Mutating a nanobody against a halobacterial output domain-containing protein

The target is a halobacterial output domain-containing protein, or possibly one domain of it. The site is a largely helical surface with adjoining loops, where several aspartates lie beside aromatic and aliphatic side chains.

Target sequence: MDATRLNDALQAEFDSSAADRRVVVRQATDLADAGKPEADRGVALTVDDVVDHLQDAPDGADLVDRWNWWLGALDLAYGGYQQFTVQARADDPELDT

Starting nanobody (VHH) sequence: QVQLVESGGGLVQAGDSLTLSCAASGRTSSIGMMGWFRQHPGKEREFVASIFWARGRTYYADSVKGRFTISRDDVKNMVYLQMNSLKPEDTAVYYCAALLAYRDGGTFVSQWYWGQGTQVTVSS

Backbone model:
């Protein structure tokens, strides 16, 4: 995954700070290098896929929230994605009701 | 809080089709994603299919890809699982799930809610 291209795409599509983009780009690059999305979903992770998936997050989420939202969904579906979140604390929902 | 009620489970024969439904009520404006999971006897709950609410993107487990289709009615807050070409190995309790997302004060919160489950049994 091209880190510069991803940074530019995130800047174009989302209100974000340079610091937030830097952290998300690092995590996305690490995720792509790990090969886990390809193993789980059959498709290599690309810049366009990351940007597209981050648009699925609810309105009002900032860039880091959007990243952690998507990784949380992947972690629930496949497991093993928590290590790629940005300091997110996903509380365990099993104690609800 | 959101409440999820599954329906449409039952006993069918291999090769049959079945449609599961899940109705969401309560804080439904905060739903970001809904999905189906299943639990085989003596095993952990496993992912089946999901749909992102805002743009309708779908994901499927490999074991059901091409046979199952998830869809939604975002006006009624319903999600459906169309199950075609059912096999005995699809026998499980199927759970509807919703991932809610909202801001609570300055903190972005996301939290899963689960239905009670509906039994699907596929005999050979």
């Amino acid at each position: 995954m091209d880190a510069t291209r991803l940074n530019d795409a995130l800047q174009a599509e989302f209100d974000s700070s340079a610091a937030d983009r830097r952290v998300v780009v690092r995590q996305a690059t690490d995720l792509a290098d790990a090969g886990k999305p390809e193993a789980d979903r059959g498709v290599a992770l690309t810049v366009d896929d990351v940007v597209d998936h981050l648009q699925d997050a609810p309105d009002g989420a900032d860039l880091v929230d959007r990243w952690n939202w998507w990784l949380g969904a992947l972690d629930l579906a496949y497991g093993g994605y928590q290590q790629f979140t940005v300091q997110a604390r996903a509380d365990d929902p099993e104690l609800d009701t | 809080q959101v409440q999820l009620v599954e329906s449409g489970g039952g006993l069918v024969q291999a090769g049959d089709s079945l449609t599961l439904s899940c109705a969401a009520s309560g804080r439904t404006s905060s739903i970001g994603m809904m999905g189906w999971f299943r639990q085989h006897p003596g095993k952990e709950r496993e992912f089946v299919a999901s749909i992102f609410w805002a743009r309708g993107r779908t994901y499927y487990a490999d074991s059901v890809k091409g046979r199952f289709t998830i869809s939604r009615d975002d006006v009624k807050n319903m999600v459906y699982l169309q199950m075609n070409s059912l096999k005995p190995e699809d026998t499980a309790v199927y759970y509807c799930a919703a991932l809610l997302a909202y801001r609570d004060g300055g903190t972005f919160v996301s939290q899963w809610y689960w239905g009670q489950g509906t039994q699907v049994t596929v005999s050979s």

All structures and binding outcomes here are computed predictions, with no experimental measurement behind them. Numbering runs sequentially along each chain and follows no antibody scheme.

At the start, the binder's CDR2 loop faces target Asp52, His53 and Asp56, while CDR3 covers target Pro58, Asp65 and Trp69. Binder framework residues Phe37 and Phe47 rest on target Leu76 and Ala77. This design begins as the best design so far, and each mutant is made from, and compared with, whichever design holds that place.

What happens with M33V in CDR1 and L99W in CDR3?

Result: Predicted affinity is much lower, and the mutant is dropped. Binder Met33 lies against target Ala73 and binder Leu99 against target Trp69, but the mutant cannot be placed reliably. A shorter valine may leave a gap, or the bulky tryptophan may crowd the interface.

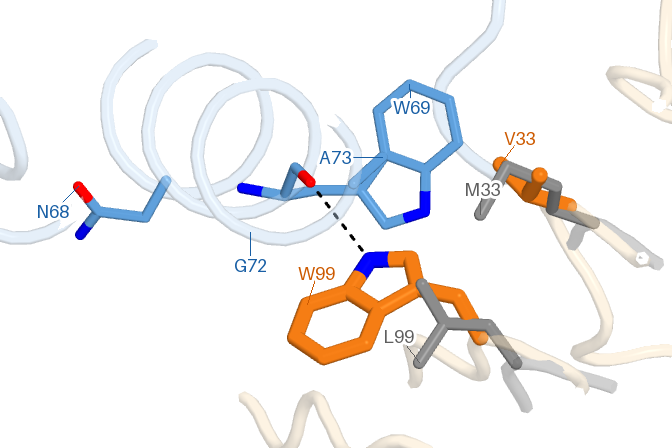
L99W and M33V near target Trp69 and Ala73, with old side chains gray, new ones orange and target residues blue. Each close-up shows one of several predicted models, with close polar atoms joined by dashes; a bond that most other predictions lack is treated as absent in the text.

What about M33I in CDR1, A54K in CDR2 and L99Q in CDR3?

Result: The modelled interaction gets stronger, making this the best design so far. Where alanine only grazes target Asp56, binder Lys54 forms a salt bridge with target Asp59 and hydrogen bonds to the target backbone at Gln55 and Ala57, despite the nearby positive charge of target Arg66. Binder Ile33 meets target Trp69 instead of Ala73, and binder Gln99 adds a hydrogen bond to that tryptophan. Any of the three mutations could contribute.

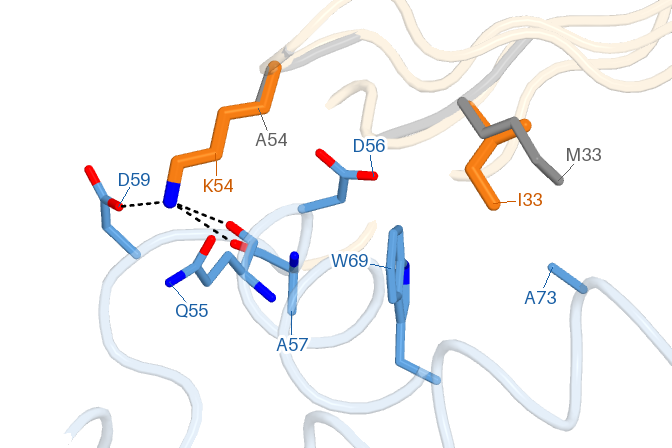
A54K and M33I with target Gln55, Ala57, Asp59, Trp69 and Ala73.

What does K54A do on its own?

Result: Predicted affinity is lower, so lysine stays. Alanine can form neither the salt bridge nor the side-chain hydrogen bonds to the target backbone, and binder Phe108 also loses touch with target Trp69. This isolated reversal suggests that the lysine contributes to the preceding gain.

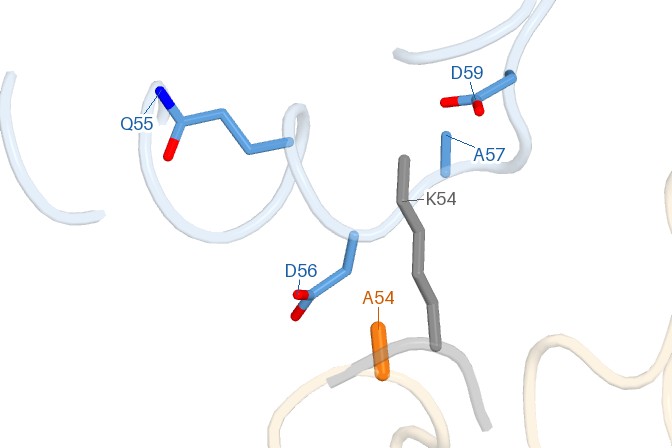
K54A beside target Gln55, Asp56, Ala57 and Asp59.

How does the binder fare with K54N and R55S in CDR2 plus W112L in CDR3?

Result: These mutations are predicted to destabilize the complex greatly and are discarded. They remove the lysine, the salt bridges from binder Arg55 to target Asp52 and Asp56, and the tryptophan ring lying on target Leu76. Lost positive charge is a plausible cause, but there is no dependable model of the new contacts.

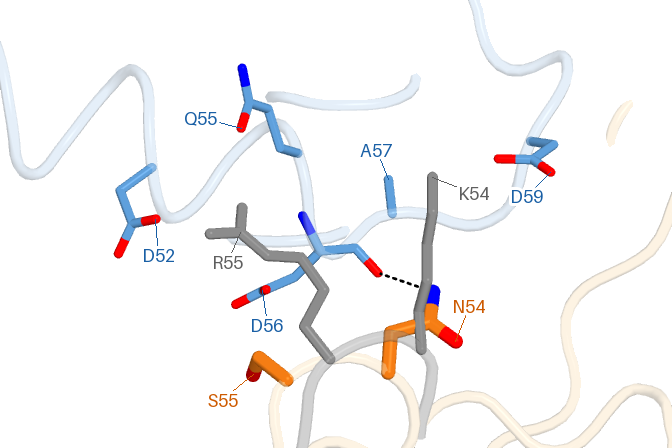
K54N and R55S with target Asp52, Gln55, Asp56 and Asp59.

What is the effect of S110K in CDR3?

Result: Predicted affinity is higher, and this becomes the best design so far. Serine hardly reaches target Trp69, whereas lysine lies against it, probably because its long hydrocarbon stem suits an aromatic surface. Nearby packing also adjusts, with binder Phe52 gaining target Ala73 and binder Ala101 losing target Pro58.

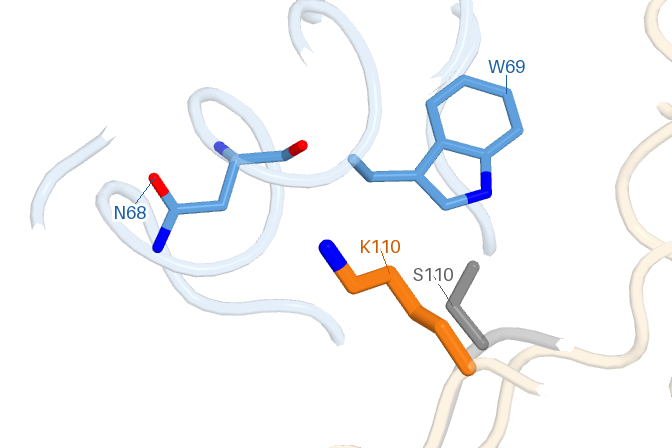
S110K beside target Asn68 and Trp69.

What follows from K54L and Y59L, both in CDR2?

Result: Predicted affinity is about the same, and neither mutation is adopted. Binder Leu54 gives up the lysine's polar contacts. Binder Leu59 still touches target Leu74 but lacks the tyrosine's contact with target Arg41 and its hydrogen bonds to target His53 and Trp70. The contacts do not explain why these losses are tolerated, though one mutation may offset the other.

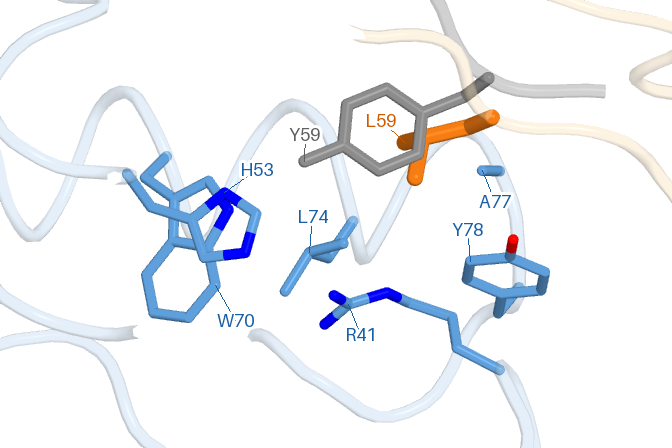
Y59L among target Arg41, His53, Trp70 and Leu74.

How do R55K and Y59N in CDR2 combine with F108L in CDR3?

Result: The modelled interaction gets much weaker, and the mutant is set aside. No reliable binding arrangement emerges. Lysine keeps arginine's charge without its broad hydrogen-bonding group, and the other mutations remove aromatic rings, including the one covering target Pro58, Ala61, Asp65 and Trp69. Their separate costs are unknown.

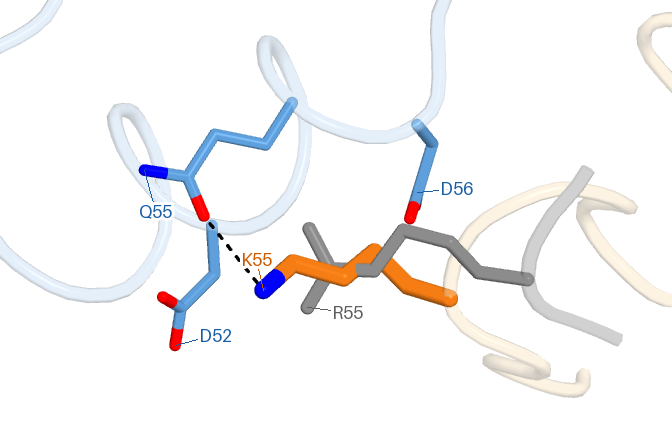
R55K near target Asp52, Gln55 and Asp56.

What if CDR2 carries F52P and K54A?

Result: Predicted affinity is far lower, so the design is left unchanged. Binder Phe52 sits against target Asp56, Trp69, Trp70 and Ala73, whereas the mutant's placement is uncertain. K54A is costly alone in an earlier design, and proline may add to that by restricting the loop's backbone.

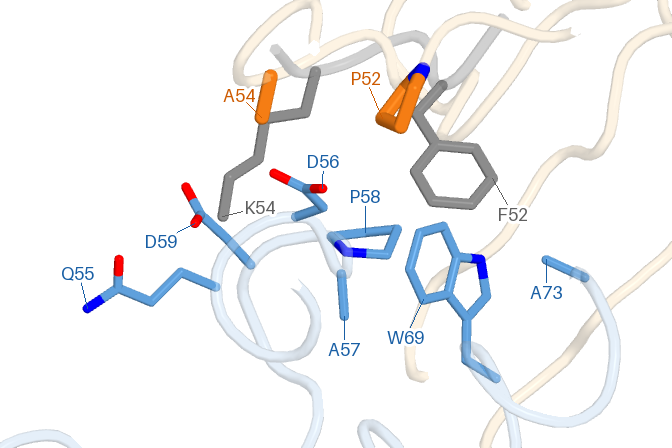
F52P and K54A with target Asp56, Asp59, Trp69 and Ala73.

And if F52P is paired with R55G?

Result: The pair is predicted to destabilize the complex severely and is not kept. The binder shifts on the target, neither new residue holds a consistent contact, and binder Arg57 and Tyr59 lose their hydrogen bonds to target His53. A rigid proline and a flexible glycine may reshape CDR2 as well as stripping it of contacts.

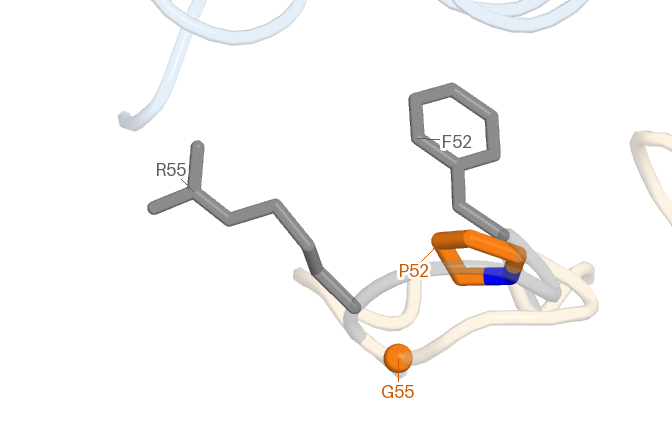
F52P and R55G, with the old binder overlaid on the new pose and no target residue near enough to draw.

What does R57V in CDR2 do?

Result: The modelled interaction gets weaker, and arginine is retained. Binder Arg57 forms salt bridges with target Asp52 and Asp56 and a hydrogen bond with target His53. Valine only brushes this patch, which suggests that reach and positive charge are useful here.

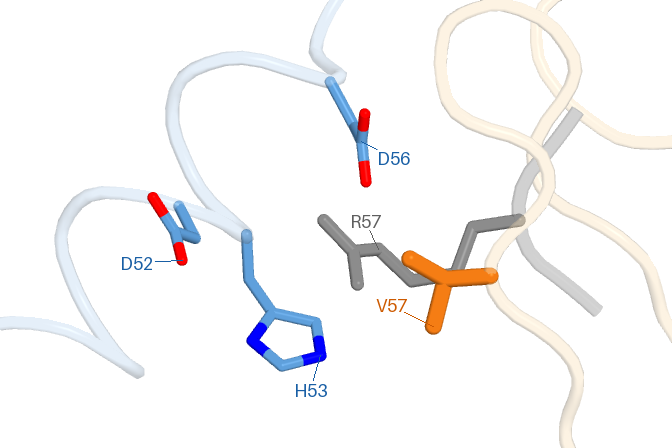
R57V facing target Asp52, His53 and Asp56.

How does a CDR3 with A101F, F108H and K110L compare?

Result: Predicted affinity is lower, and the best design so far stands. Binder Phe101 reaches target Pro58, Ala61 and Asp65, which binder Phe108 covers before the change. Binder His108 contacts only target Asp65, with a hydrogen bond, and binder Leu110 scarcely meets target Trp69. Reduced cover of that tryptophan may outweigh the new contacts.

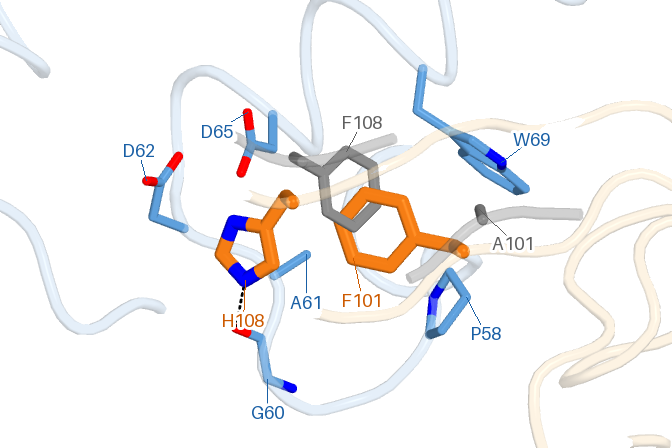
F108H and A101F with target Pro58, Ala61, Asp65 and Trp69.

What comes of G32K in CDR1 together with K54H in CDR2?

Result: The modelled interaction gets far weaker, so both are dropped. Binder Lys32 lies against target Pro58 and Trp69, where glycine offers little. Binder His54, however, has no lasting contact, and binder Phe52 and Arg57 stop packing against target Asp56. The CDR2 losses may dominate, though replacing glycine could also strain CDR1.

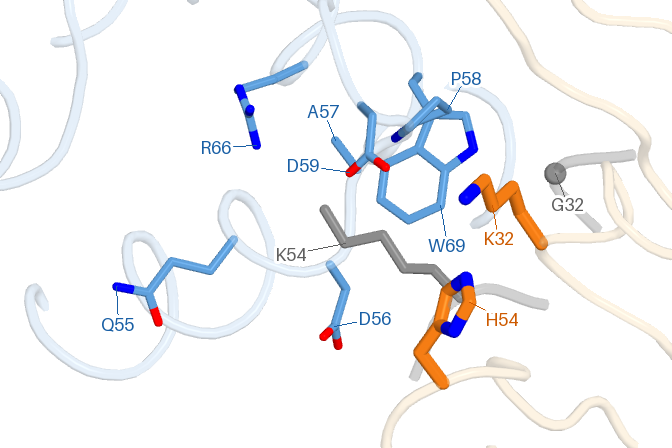
K54H and G32K near target Asp56, Pro58, Asp59 and Trp69.

What happens with F52L in CDR2 and T107R in CDR3?

Result: Predicted affinity is much higher, and the mutant becomes the best design so far. Binder Leu52 keeps the contacts with target Asp56, Trp69 and Ala73 but not Trp70. Binder Arg107 reaches target Pro93, whereas threonine has no regular partner. Binder Ile33 gains target Ala73, and binder Tyr59 trades its hydrogen bonds for packing against target Ala77 and Tyr78. The smaller leucine may let the surfaces settle together, and arginine may suit the acidic target, but neither mutation is tested alone.

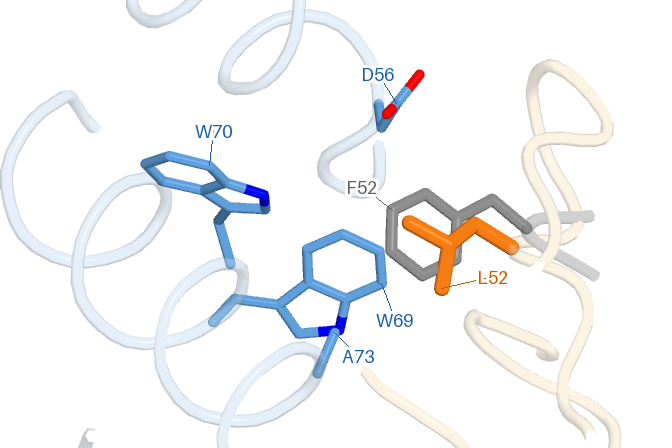
F52L among target Asp56, Trp69, Trp70 and Ala73.

How does this design respond to L52P and R55G in CDR2?

Result: The mutations are predicted to destabilize the complex greatly and are rejected. Proline still touches target Asp56 and Trp69 but loses target Ala73. Glycine forfeits the salt bridges to target Asp52 and Asp56 and the hydrogen bond to target Gln55. Binder Ala101 and Phe108 also leave target Pro58, so the disturbance appears to spread into CDR3.

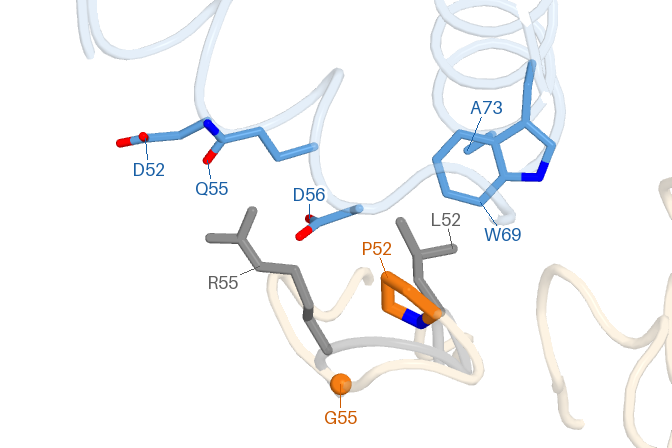
R55G and L52P with target Asp52, Gln55, Asp56, Trp69 and Ala73.

What about R57G in CDR2 with R103E and G106N in CDR3?

Result: Predicted affinity is far lower, and none is carried forward. Binder Gly57 loses the arginine's hold on target Asp52, His53 and Asp56. Binder Arg103 forms salt bridges with target Asp62 and Asp65, while glutamate touches target Gly60 and Ala61 and brings negative charge close to target Asp65. Binder position 106 has no stable contact either way. Poorer charge matching in both loops is a likely explanation.

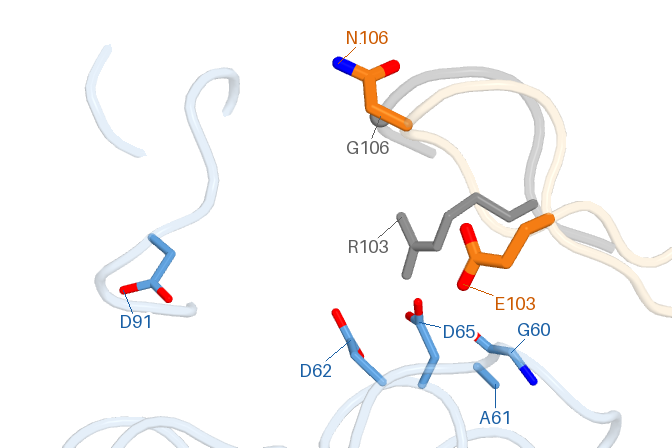
R103E and G106N near target Gly60, Ala61, Asp62 and Asp65.

What do K54L and R57Y in CDR2 do alongside R107Y in CDR3?

Result: The modelled interaction gets much weaker, leaving the best design so far in place. Binder Leu54 touches target Asp56 and makes a backbone hydrogen bond there, binder Tyr57 rests on target Asp52 and His53, and binder Tyr107 only skims target Pro93. The salt bridges from binder positions 54 and 57 vanish, as does that between binder Arg55 and target Asp56. Neutral contacts seem unable to replace so much positive charge.

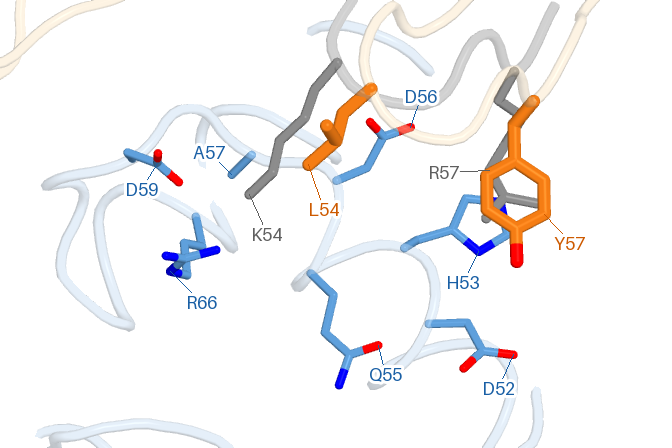
K54L and R57Y with target Asp52, His53, Asp56 and Asp59.

What is the effect of R55I alone?

Result: Predicted affinity is lower, so arginine stays. Isoleucine preserves packing against target Asp56 but loses the salt bridges and the hydrogen bonds to target Gln55 and the backbone of target Asp52. With no other contacts changing, these polar interactions probably account for the difference.

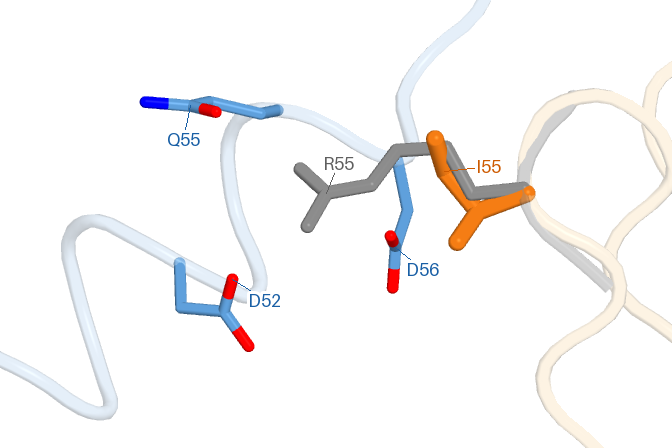
R55I beside target Asp52, Gln55 and Asp56.

How does a mutant with R57D in CDR2 and G106A in CDR3 fare?

Result: The pair is predicted to destabilize the complex strongly and is discarded. Binder Asp57 keeps a hydrogen bond to target His53, but the salt bridges give way to a like charge near target Asp56, and binder Arg55 loses its own bridge to that residue. Binder Ala106 makes no persistent contact, so repulsion is the likelier cause, although an effect on CDR3 shape remains possible.

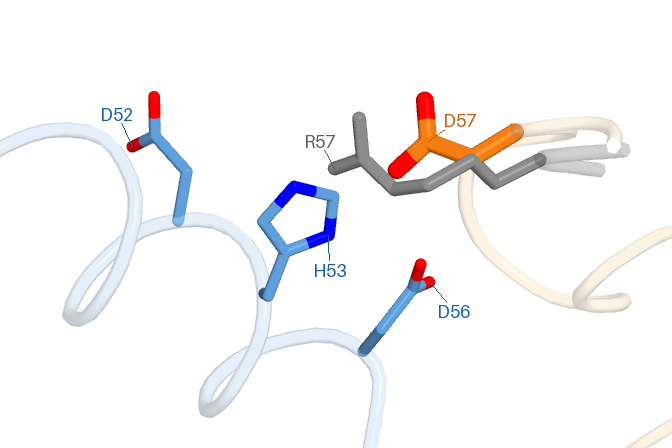
R57D facing target Asp52, His53 and Asp56.

What does Q111E in CDR3 do?

Result: The modelled interaction is essentially unchanged, and glutamine is kept. Neither side chain engages the target consistently, which may be why an added negative charge is tolerated here.

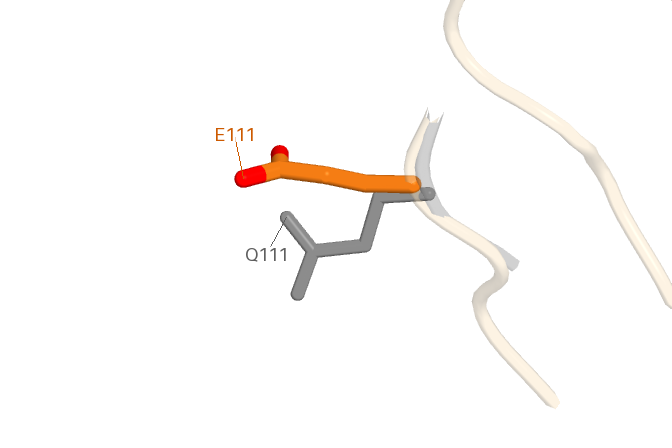
Q111E, with no target residue close enough to be drawn.

The overall best design carries M33I, F52L, A54K, L99Q, T107R and S110K. Its predicted affinity is much higher than that of the start, and its interface is modelled with confidence.

Final sequence: QVQLVESGGGLVQAGDSLTLSCAASGRTSSIGIMGWFRQHPGKEREFVASILWKRGRTYYADSVKGRFTISRDDVKNMVYLQMNSLKPEDTAVYYCAAQLAYRDGGRFVKQWYWGQGTQVTVSS

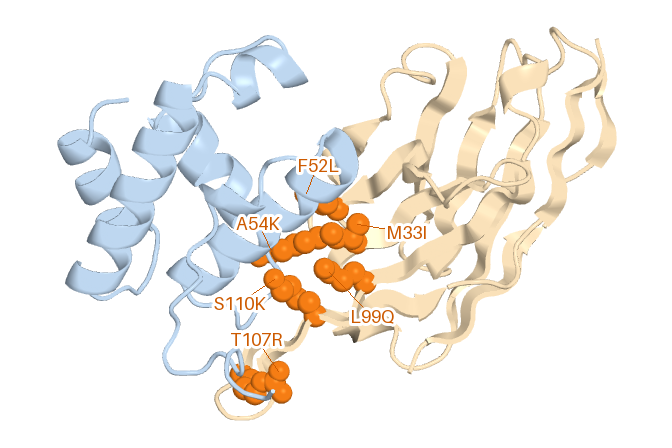
The whole final complex, with the target pale blue, the binder pale orange and side chains that differ from the start as orange spheres.

Against this target, the predictions favor long, positively charged side chains facing the aspartates. Binder Arg55 and Arg57 pair with target Asp52 and Asp56, and binder Lys54 with target Asp59. Single mutations support all three, although loss of the lysine is tolerated when K54L comes with Y59L. Binder Arg103 extends the pattern to target Asp62 and Asp65, but its contribution is not isolated, nor is that of binder Arg107 at target Pro93.

The predictions also favor close cover of target Trp69 and the nonpolar surface beside it. Aliphatic Ile33 and Leu52, aromatic Phe108 and long-chained Lys110 of the binder surround that tryptophan, with binder Gln99 supplying a hydrogen bond. Of these, only the lysine is tested alone. The binder's aromatic Phe37, Phe47, Tyr59 and Trp112 cover the target stretch from Leu74 to Tyr78.

The predictions argue against neutral replacements at binder positions 55 and 57. On the less direct evidence of combined mutations, they also disfavor acidic residues at binder positions 57 and 103, proline at 52, and replacing the phenylalanine at 108.